Side-chain swaps in a nanobody against a copper-binding protein

The target was a copper-binding protein from Pseudomonadota: MDMKPSTQASQAAKPVTAEIKKIDLQAGKVTLKHGPIENLGMPAMTMAFPVKDAGSLKSFKEGDPVNAVFGQASGTATVPELRRR

The starting nanobody, numbered sequentially rather than by an antibody scheme, was: DVQLVESGGGLVQAGGSLRLSCAASGFTSSDYNDYWGRQAPGKGREWVSGINDGGSDTYYADSVKGRFTISRDNAKNTLYLQMNNLKPEDTALYYCARANLNNLKETYWGQGTQVTVSS

The predicted pose of the binder on its target:
């Protein structure tokens, strides 16, 4: 997996398959075992990320398979968006 | 202006230890996930370890689990990698990287520090 940043930050971020490893409702963070995030040049890893809507985490639990969306069509700052699979 | 500068690399015999540092300057917040990556001669780059902005969560590649420990001192704006029980296959140029959690397009990279492990 190439470490260098992607030179093609796509407007349409592709969903990344992931598994929820940990949820921290107070911090509004989710730990994801995620596949490669190609539009950000990040390889597969397990790492905590803030979510835009911490309340959305109440509907998920550890072990849930999800699709995570990193990056925005507008190119603004992005936290992962989670969608149940 | 923001900058990441790695240090602590060098030549070490197998079984030895090194502690890498990555000094961050010019950053106005701690809202970053921090990472160590490496590139061995003749191989592609790989992520080695990561740590979240609060230090509560970490990542390790399987090849380094149990031997490497990532840590972060937000008061000193410094990222560390403690590398123990080094092996020749750990020989690589080690880079730190810092990803802005509010804009993941803003990822910053250091220049790298060479680690060479001899048998």
């Amino acid at each position: 997996m190439d470490m260098k940043p992607s030179t093609q930050a796509s407007q349409a971020a592709k969903p990344v398959t992931a598994e929820i490893k940990k949820i921290d409702l107070q911090a509004g963070k989710v730990t994801l075992k995620h596949g490669p995030i190609e539009n950000l040049g990040m390889p597969a890893m397990t790492m905590a990320f803030p979510v835009k809507d911490a309340g959305s985490l109440k509907s998920f639990k550890e072990g849930d398979p999800v699709n995570a969306v990193f990056g925005q069509a507008s190119g603004t700052a992005t936290v992962p968006e989670l969608r149940r699979r | 202006d923001v900058q990441l500068v790695e240090s602590g690399g060098g030549l070490v015999q197998a079984g030895g230890s090194l502690r890498l540092s990555c000094a961050a300057s010019g950053f106005t917040s701690s809202d970053y996930n921090d990472y160590w990556g490496r590139q061995a001669p003749g191989k592609g780059r790989e992520w080695v370890s990561g740590i979240n902005d609060g230090g509560s969560d970490t990542y390790y590649a399987d090849s380094v689990k149990g031997r490497f420990t990532i840590s972060r001192d937000n008061a000193k704006n410094t990222l560390y990698l403690q590398m123990n029980n080094l092996k020749p296959e750990d020989t690589a140029l080690y880079y730190c990287a810092r990803a802005n959690l509010n804009n993941l397009k803003e990822t910053y990279w250091g220049q790298g520090t060479q680690v060479t492990v001899s048998s």

All structures here were computed, and each outcome came from comparing predicted complexes rather than from measurement.

The first candidate changed the binder's Asn33 to Tyr in CDR1, and its predicted affinity stood below that of the starting design. Asn33 had rested against target Met47, whereas the tyrosine variant could not be placed reliably on the target. The ring may have needed more room than the site offered. The starting sequence remained the working design.

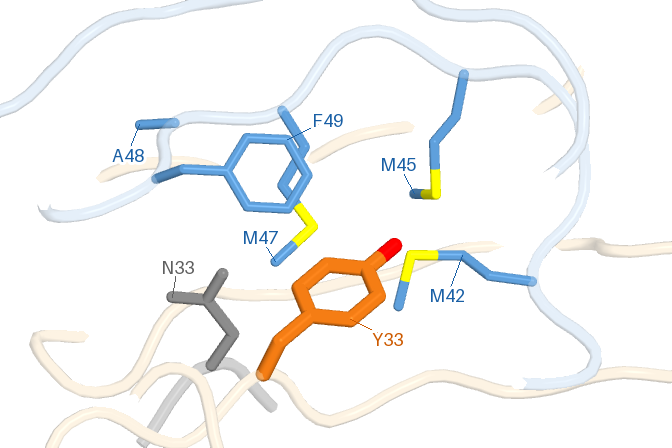
Asn33 to Tyr, with the old side chain in gray, the new one in orange, and target residues, including Met47 and Ala48, in blue. Dashes in these pictures mark polar contacts in a single prediction; the description keeps to bonds found in a majority of the models.

Swapping Asn103 to Tyr in CDR3 left predicted affinity about flat. Asn103 had only grazed target Ala77 and Thr78, and the tyrosine's placement was too uncertain to show whether it added anything. The swap was not kept.

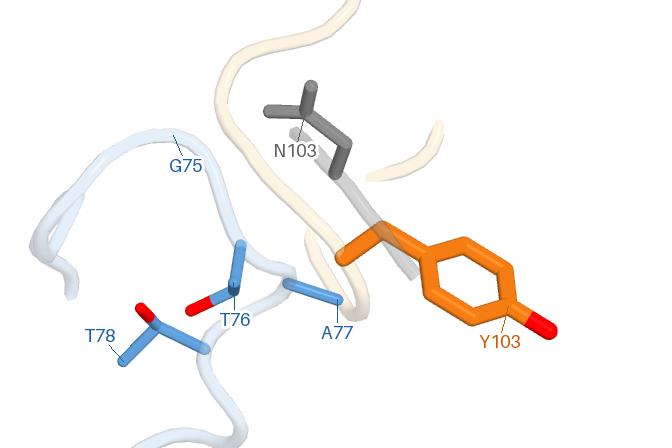
Asn103 to Tyr beside target residues Gly75 through Thr78.

With Lys105 to Val, also in CDR3, modelled binding deteriorated relative to the working design. The lysine had lain against target Ala9, and no dependable complex emerged with valine. A short, branched, nonpolar residue was perhaps a poor substitute for a flexible, charged one.

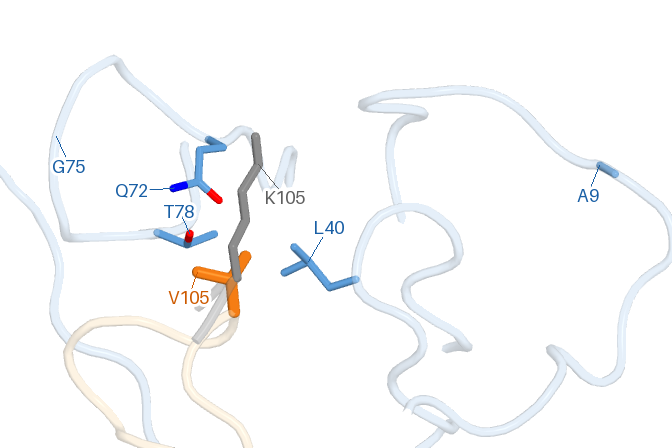
Lys105 to Val, with target Ala9, Leu40 and Gln72.

In terms of predicted binding, Lys105 to Ser put the binder roughly on par with the working design. Serine gave up target Ala9 and only brushed Leu40, Gln72 and Ala77, while the binder shifted and its Tyr59 gained a hydrogen bond to target Thr31. That bond may have offset the loss. The working design kept its lysine.

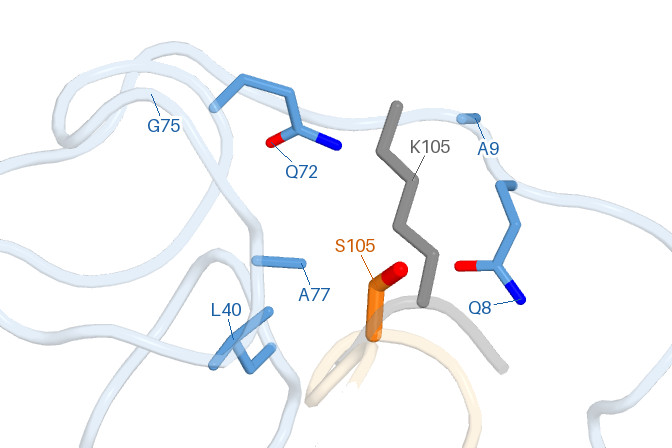
Lys105 to Ser, with target Ala9, Leu40, Gln72 and Ala77.

Computed affinity after Asn33 to Trp stood below that of the working design. The asparagine's contact with target Met47 gave way to an unresolved binding mode. Tyrosine had fared similarly, which suggested that this CDR1 position suited a compact side chain better than an aromatic one.

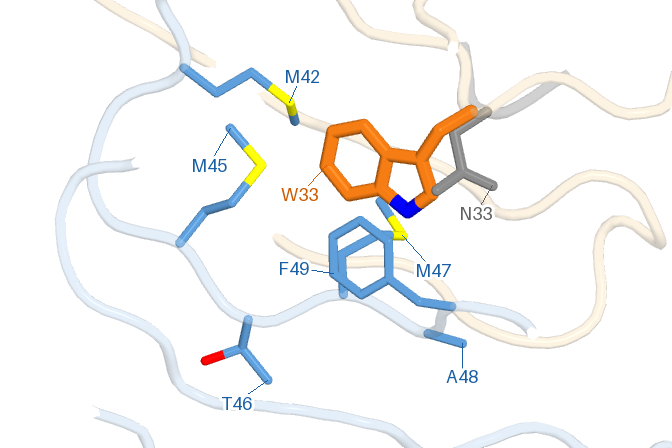
Asn33 to Trp, overlaid on the working design's pose near target Met45, Met47 and Ala48.

The swap of Tyr35 to Gly in CDR1 sent predicted affinity down. The tyrosine had packed against target Met42 and Met45, and without it the binder found no clear position. Methionines pair well with aromatic rings, so removing the side chain probably cost useful nonpolar contact.

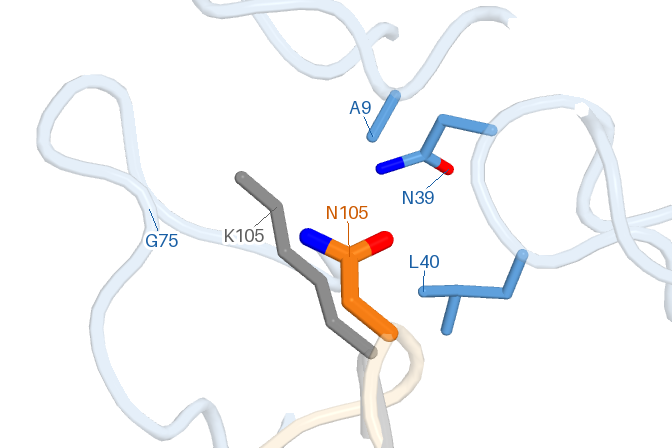
Tyr35 to Gly is pictured next; this view shows Lys105 to Asn.

Correction needed here, so the document is given again in full order below.

Side-chain swaps are continued with the candidate that preceded Tyr35 to Gly in the series: for Lys105 to Asn, modelled binding deteriorated relative to the working design. The contact with target Ala9 had no reliable successor. Serine, also small and polar, had been tolerated, and the contacts did not explain the difference.

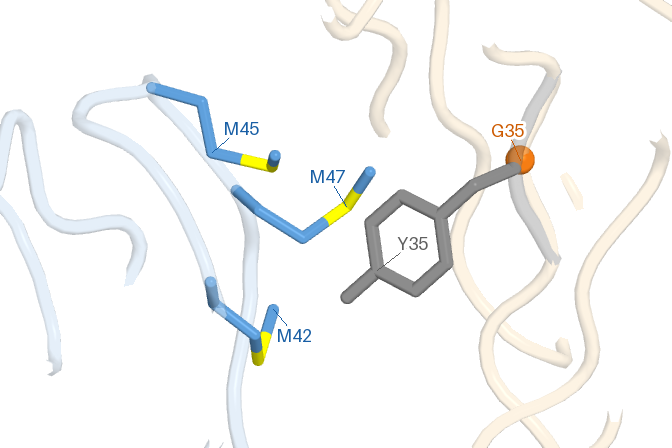
Tyr35 to Gly, overlaid on the working design's pose near target Met42, Met45 and Met47.

Changing Tyr59 to Ile in CDR2 was expected to make the binder inferior to the working design. Tyr59 had leaned on target Met45 and Thr46, while the isoleucine variant had no trustworthy fit. A shorter, branched side chain presumably could not cover the same surface as the flat ring.

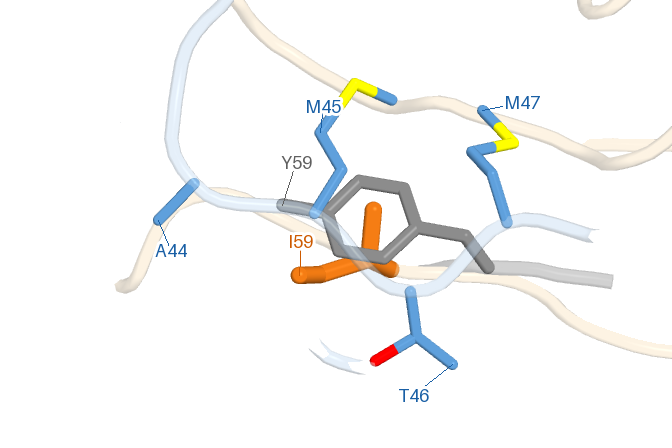
Tyr59 to Ile beside target residues Ala44 through Met47.

Predicted affinity after Asp57 to Thr, also in CDR2, stood below that of the working design. Asp57 had made only glancing contact with target Thr31, Met47 and Ala48, and the variant's placement was uncertain. The swap removed a negative charge, but such light contacts did not account for the result.

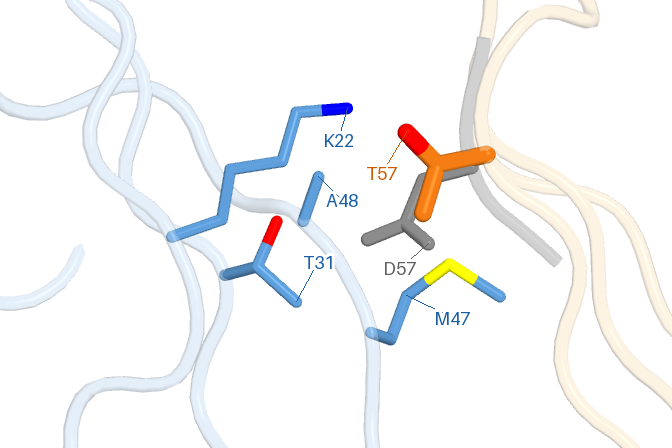
Asp57 to Thr, overlaid on the working design's pose near target Lys22, Thr31, Met47 and Ala48.

Tyr59 to Leu registered as a drop in computed affinity. No convincing arrangement replaced the tyrosine's packing on target Met45 and Thr46. With both leucine and isoleucine falling short, hydrophobicity alone seemed insufficient here. The ring, its hydroxyl or both probably mattered.

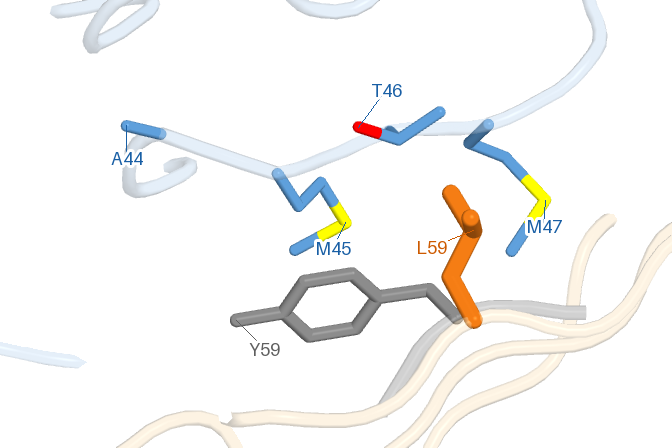
Tyr59 to Leu, overlaid on the working design's pose near target Met45 and Thr46.

With Asn52 to Arg in CDR2, predicted binding weakened relative to the working design. Asn52 had sat against target Ala48, and the arginine variant settled into no definite position. A long, positive side chain may have been unwelcome near target Lys29, which already formed a salt bridge with the binder's Asp53.

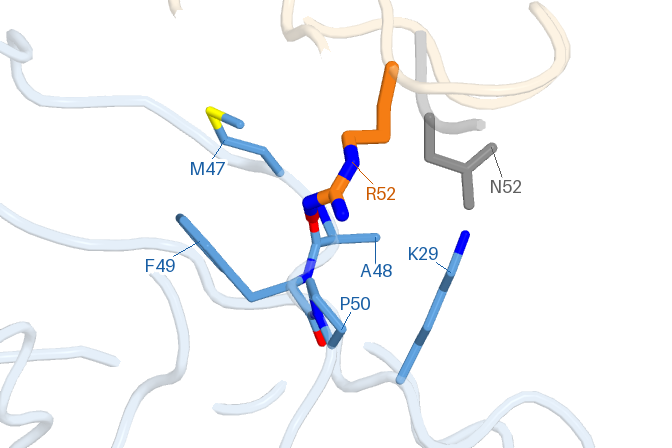
Asn52 to Arg, with target Lys29, Ala48 and Pro50.

In terms of modelled binding, Leu104 to Trp in CDR3 made the candidate inferior to the working design. The leucine had met target Leu40, but the tryptophan's contacts could not be established. Both residues are hydrophobic, so size or shape was the likelier problem.

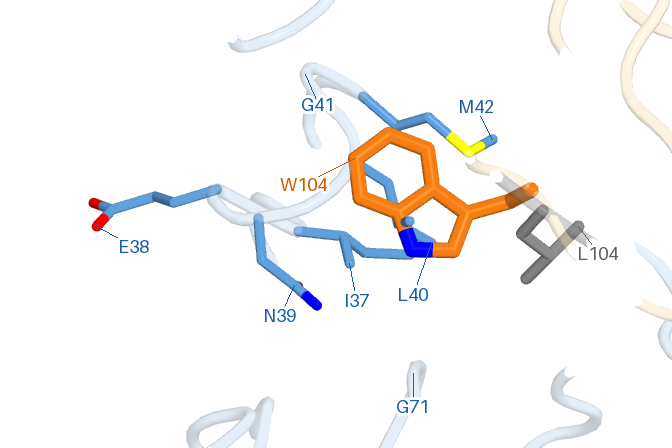
Leu104 to Trp, overlaid on the working design's pose near target Ile37, Leu40 and Met42.

Expected affinity after Gly50 to Trp in CDR2 fell below that of the working design. Gly50 had just reached target Met47, and the variant gave no credible complex. A lightly touching glycine can look like a gap to fill, but its lack of a side chain may have been what left room for the methionine.

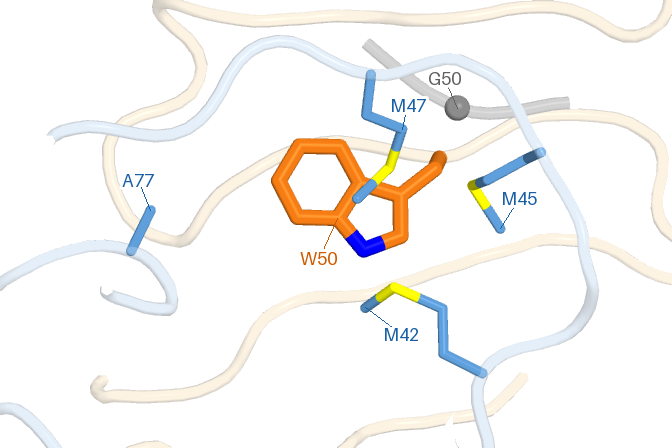
Gly50 to Trp, with target Met42, Met45 and Met47.

Gly50 to Leu moved predicted affinity down as well. The faint contact with target Met47 again gave way to an uncertain placement. Leucine is considerably smaller than tryptophan, so any spare room here appeared very limited.

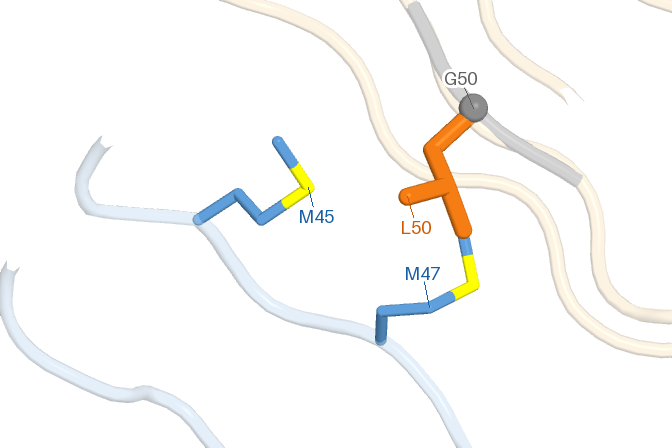
Gly50 to Leu, overlaid on the working design's pose near target Met45 and Met47.

With Leu101 to Pro in CDR3, predicted binding improved relative to the working design. Proline packed against target Pro50 just as leucine had, and the gains appeared further along the loop. Binder Leu104 formed a backbone-to-backbone hydrogen bond with target Ala77, while binder Lys105 bonded to the backbone of target Gly75 and rested on Thr76. Proline restricts the backbone, and it may have held CDR3 in a shape that brought these residues to the target. This candidate became the working design.

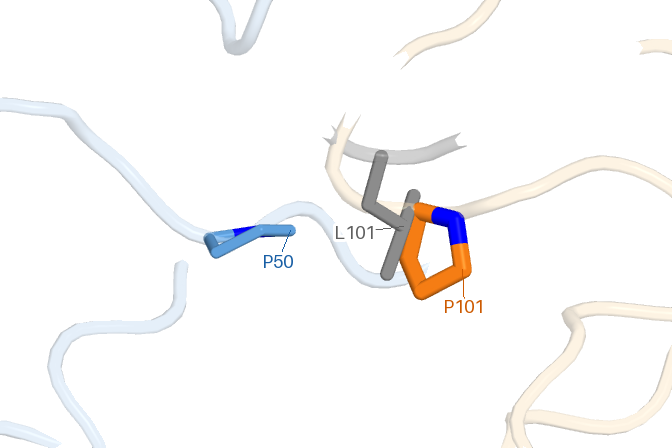
Leu101 to Pro beside target Pro50.

Leu104 to Ile was predicted to make the binder superior to that working design. Leucine had by then been nestled among target Leu40, Met42, Phe49 and Phe70, and isoleucine kept those partners. The backbone bond to target Ala77 disappeared, as did binder Lys105's contacts with target Gly75 and Thr76, so the contacts alone did not explain the gain. Branching closer to the backbone may have fitted this hydrophobic patch better. Ile104 was carried forward with Pro101.

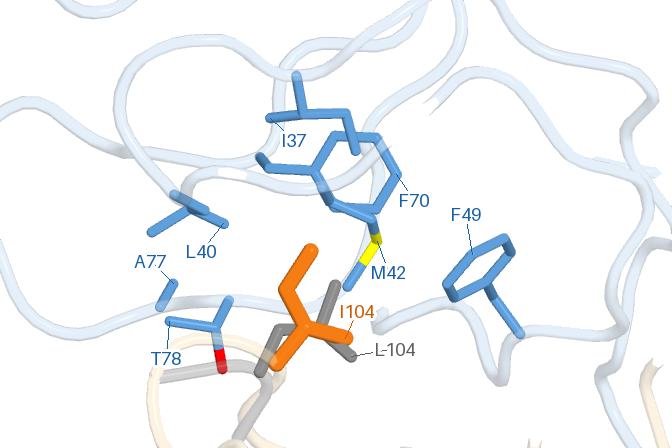
Leu104 to Ile among target Leu40, Met42, Phe49 and Phe70.

Predicted affinity after Lys105 to Ser, tried again in this new background, stood far below that of the working design. The lysine now lay against target Leu40, and the serine variant could not be positioned with any assurance. The same swap had been about neutral earlier, so the changes at 101 and 104 had apparently made the loop more dependent on lysine. Tolerance in one background need not carry over to another. Lys105 stayed.

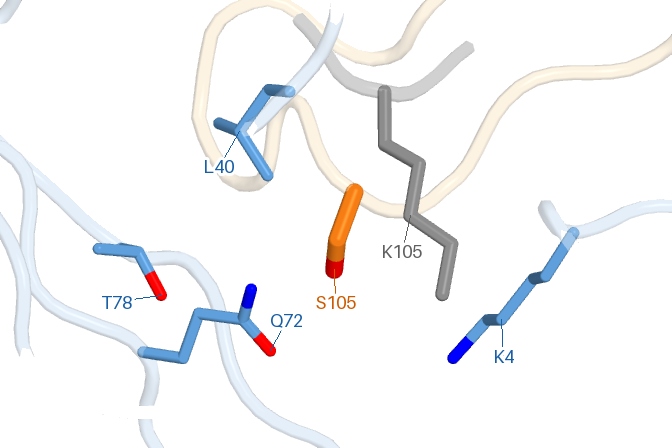
Lys105 to Ser, with target Leu40, Gln72 and Thr78.

Swapping Ala99 to Phe in CDR3 sent computed affinity up. Alanine had made no consistent contact, whereas phenylalanine reached target Met42, Met47 and Phe49, although binder Ile104 lost its own contact with Met42. The ring probably filled vacant space lined by methionines and another aromatic side chain. Phe99 joined the working design.

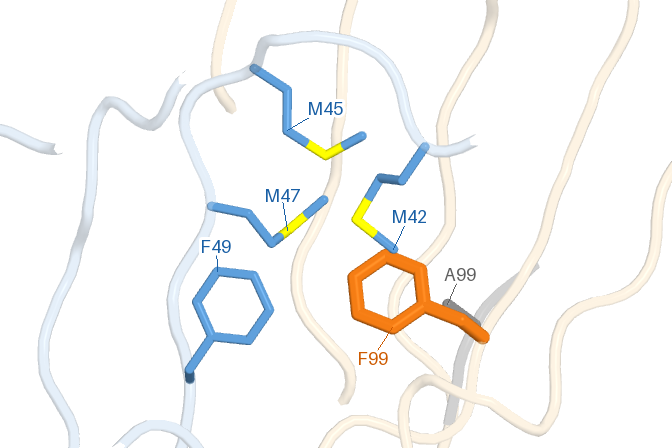
Ala99 to Phe among target Met42, Met45, Met47 and Phe49.

With Gly50 to Met, modelled binding deteriorated sharply relative to the working design. Glycine had still only skimmed target Met47, and the variant yielded no reliable complex. Even a flexible, unbranched side chain seemed too much for this space, consistent with the tryptophan and leucine results. Gly50 was retained.

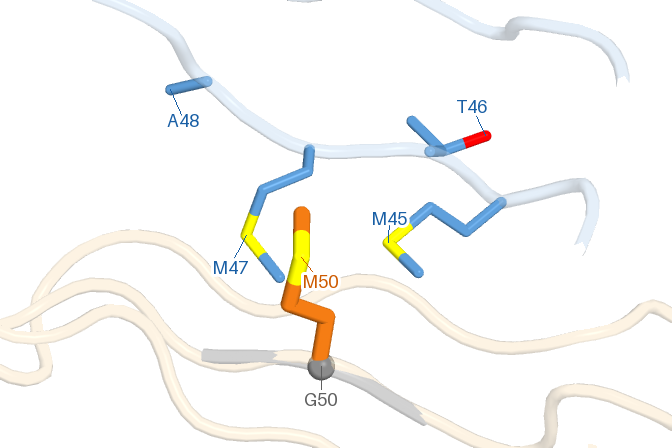
Gly50 to Met, overlaid on the working design's pose near target residues Met45 through Ala48.

The best design overall combined Leu101 to Pro, Leu104 to Ile and Ala99 to Phe. Its predicted binding was far better than that of the start, with moderate confidence in the modelled interface. Its sequence was: DVQLVESGGGLVQAGGSLRLSCAASGFTSSDYNDYWGRQAPGKGREWVSGINDGGSDTYYADSVKGRFTISRDNAKNTLYLQMNNLKPEDTALYYCARFNPNNIKETYWGQGTQVTVSS

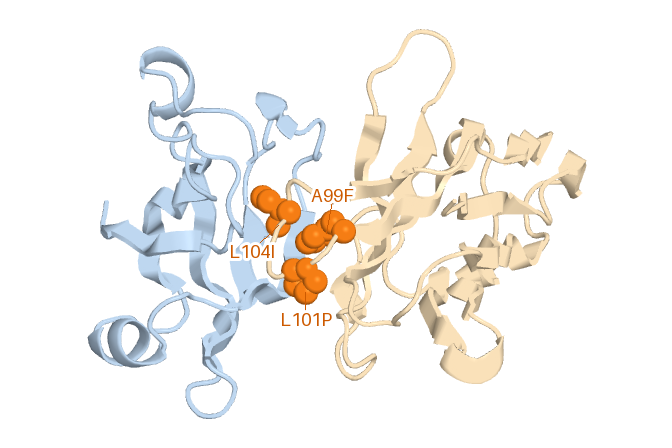
The whole final complex, with the target in pale blue, the binder in pale orange, and Phe99, Pro101 and Ile104 as orange spheres.

Taken together, the predictions favored a binder that covered the target's methionine-rich hydrophobic surface with carefully sized side chains. In CDR3 that meant phenylalanine at 99 against target Met42, Met47 and Phe49, proline at 101 against Pro50, and isoleucine at 104 against Leu40, Phe49 and Phe70. With that loop, lysine was preferred at 105, where it finally lay on target Leu40 and bonded to the backbone of Gln72. Tyrosines were favored at binder position 35, over target Pro43 and Met45, and at 59, over Thr31, Thr46 and Met47.

Polar contacts surrounded this core in the final model. Binder Asn33 bonded to the backbone of target Ala48, binder Asp53 paired with target Lys29, and binder residues 102 to 104 hydrogen-bonded to target Thr78. Framework Arg45, Trp47 and Trp109 also touched the target, although, like Asp53, they were never varied.

The predictions favored keeping the binder's Gly50, Asn52 and Asp57. They went against large aromatics at 33, tryptophan at 104, bulky side chains at 50, removal of either tyrosine ring, and shortening Lys105 to serine once the loop around it had changed.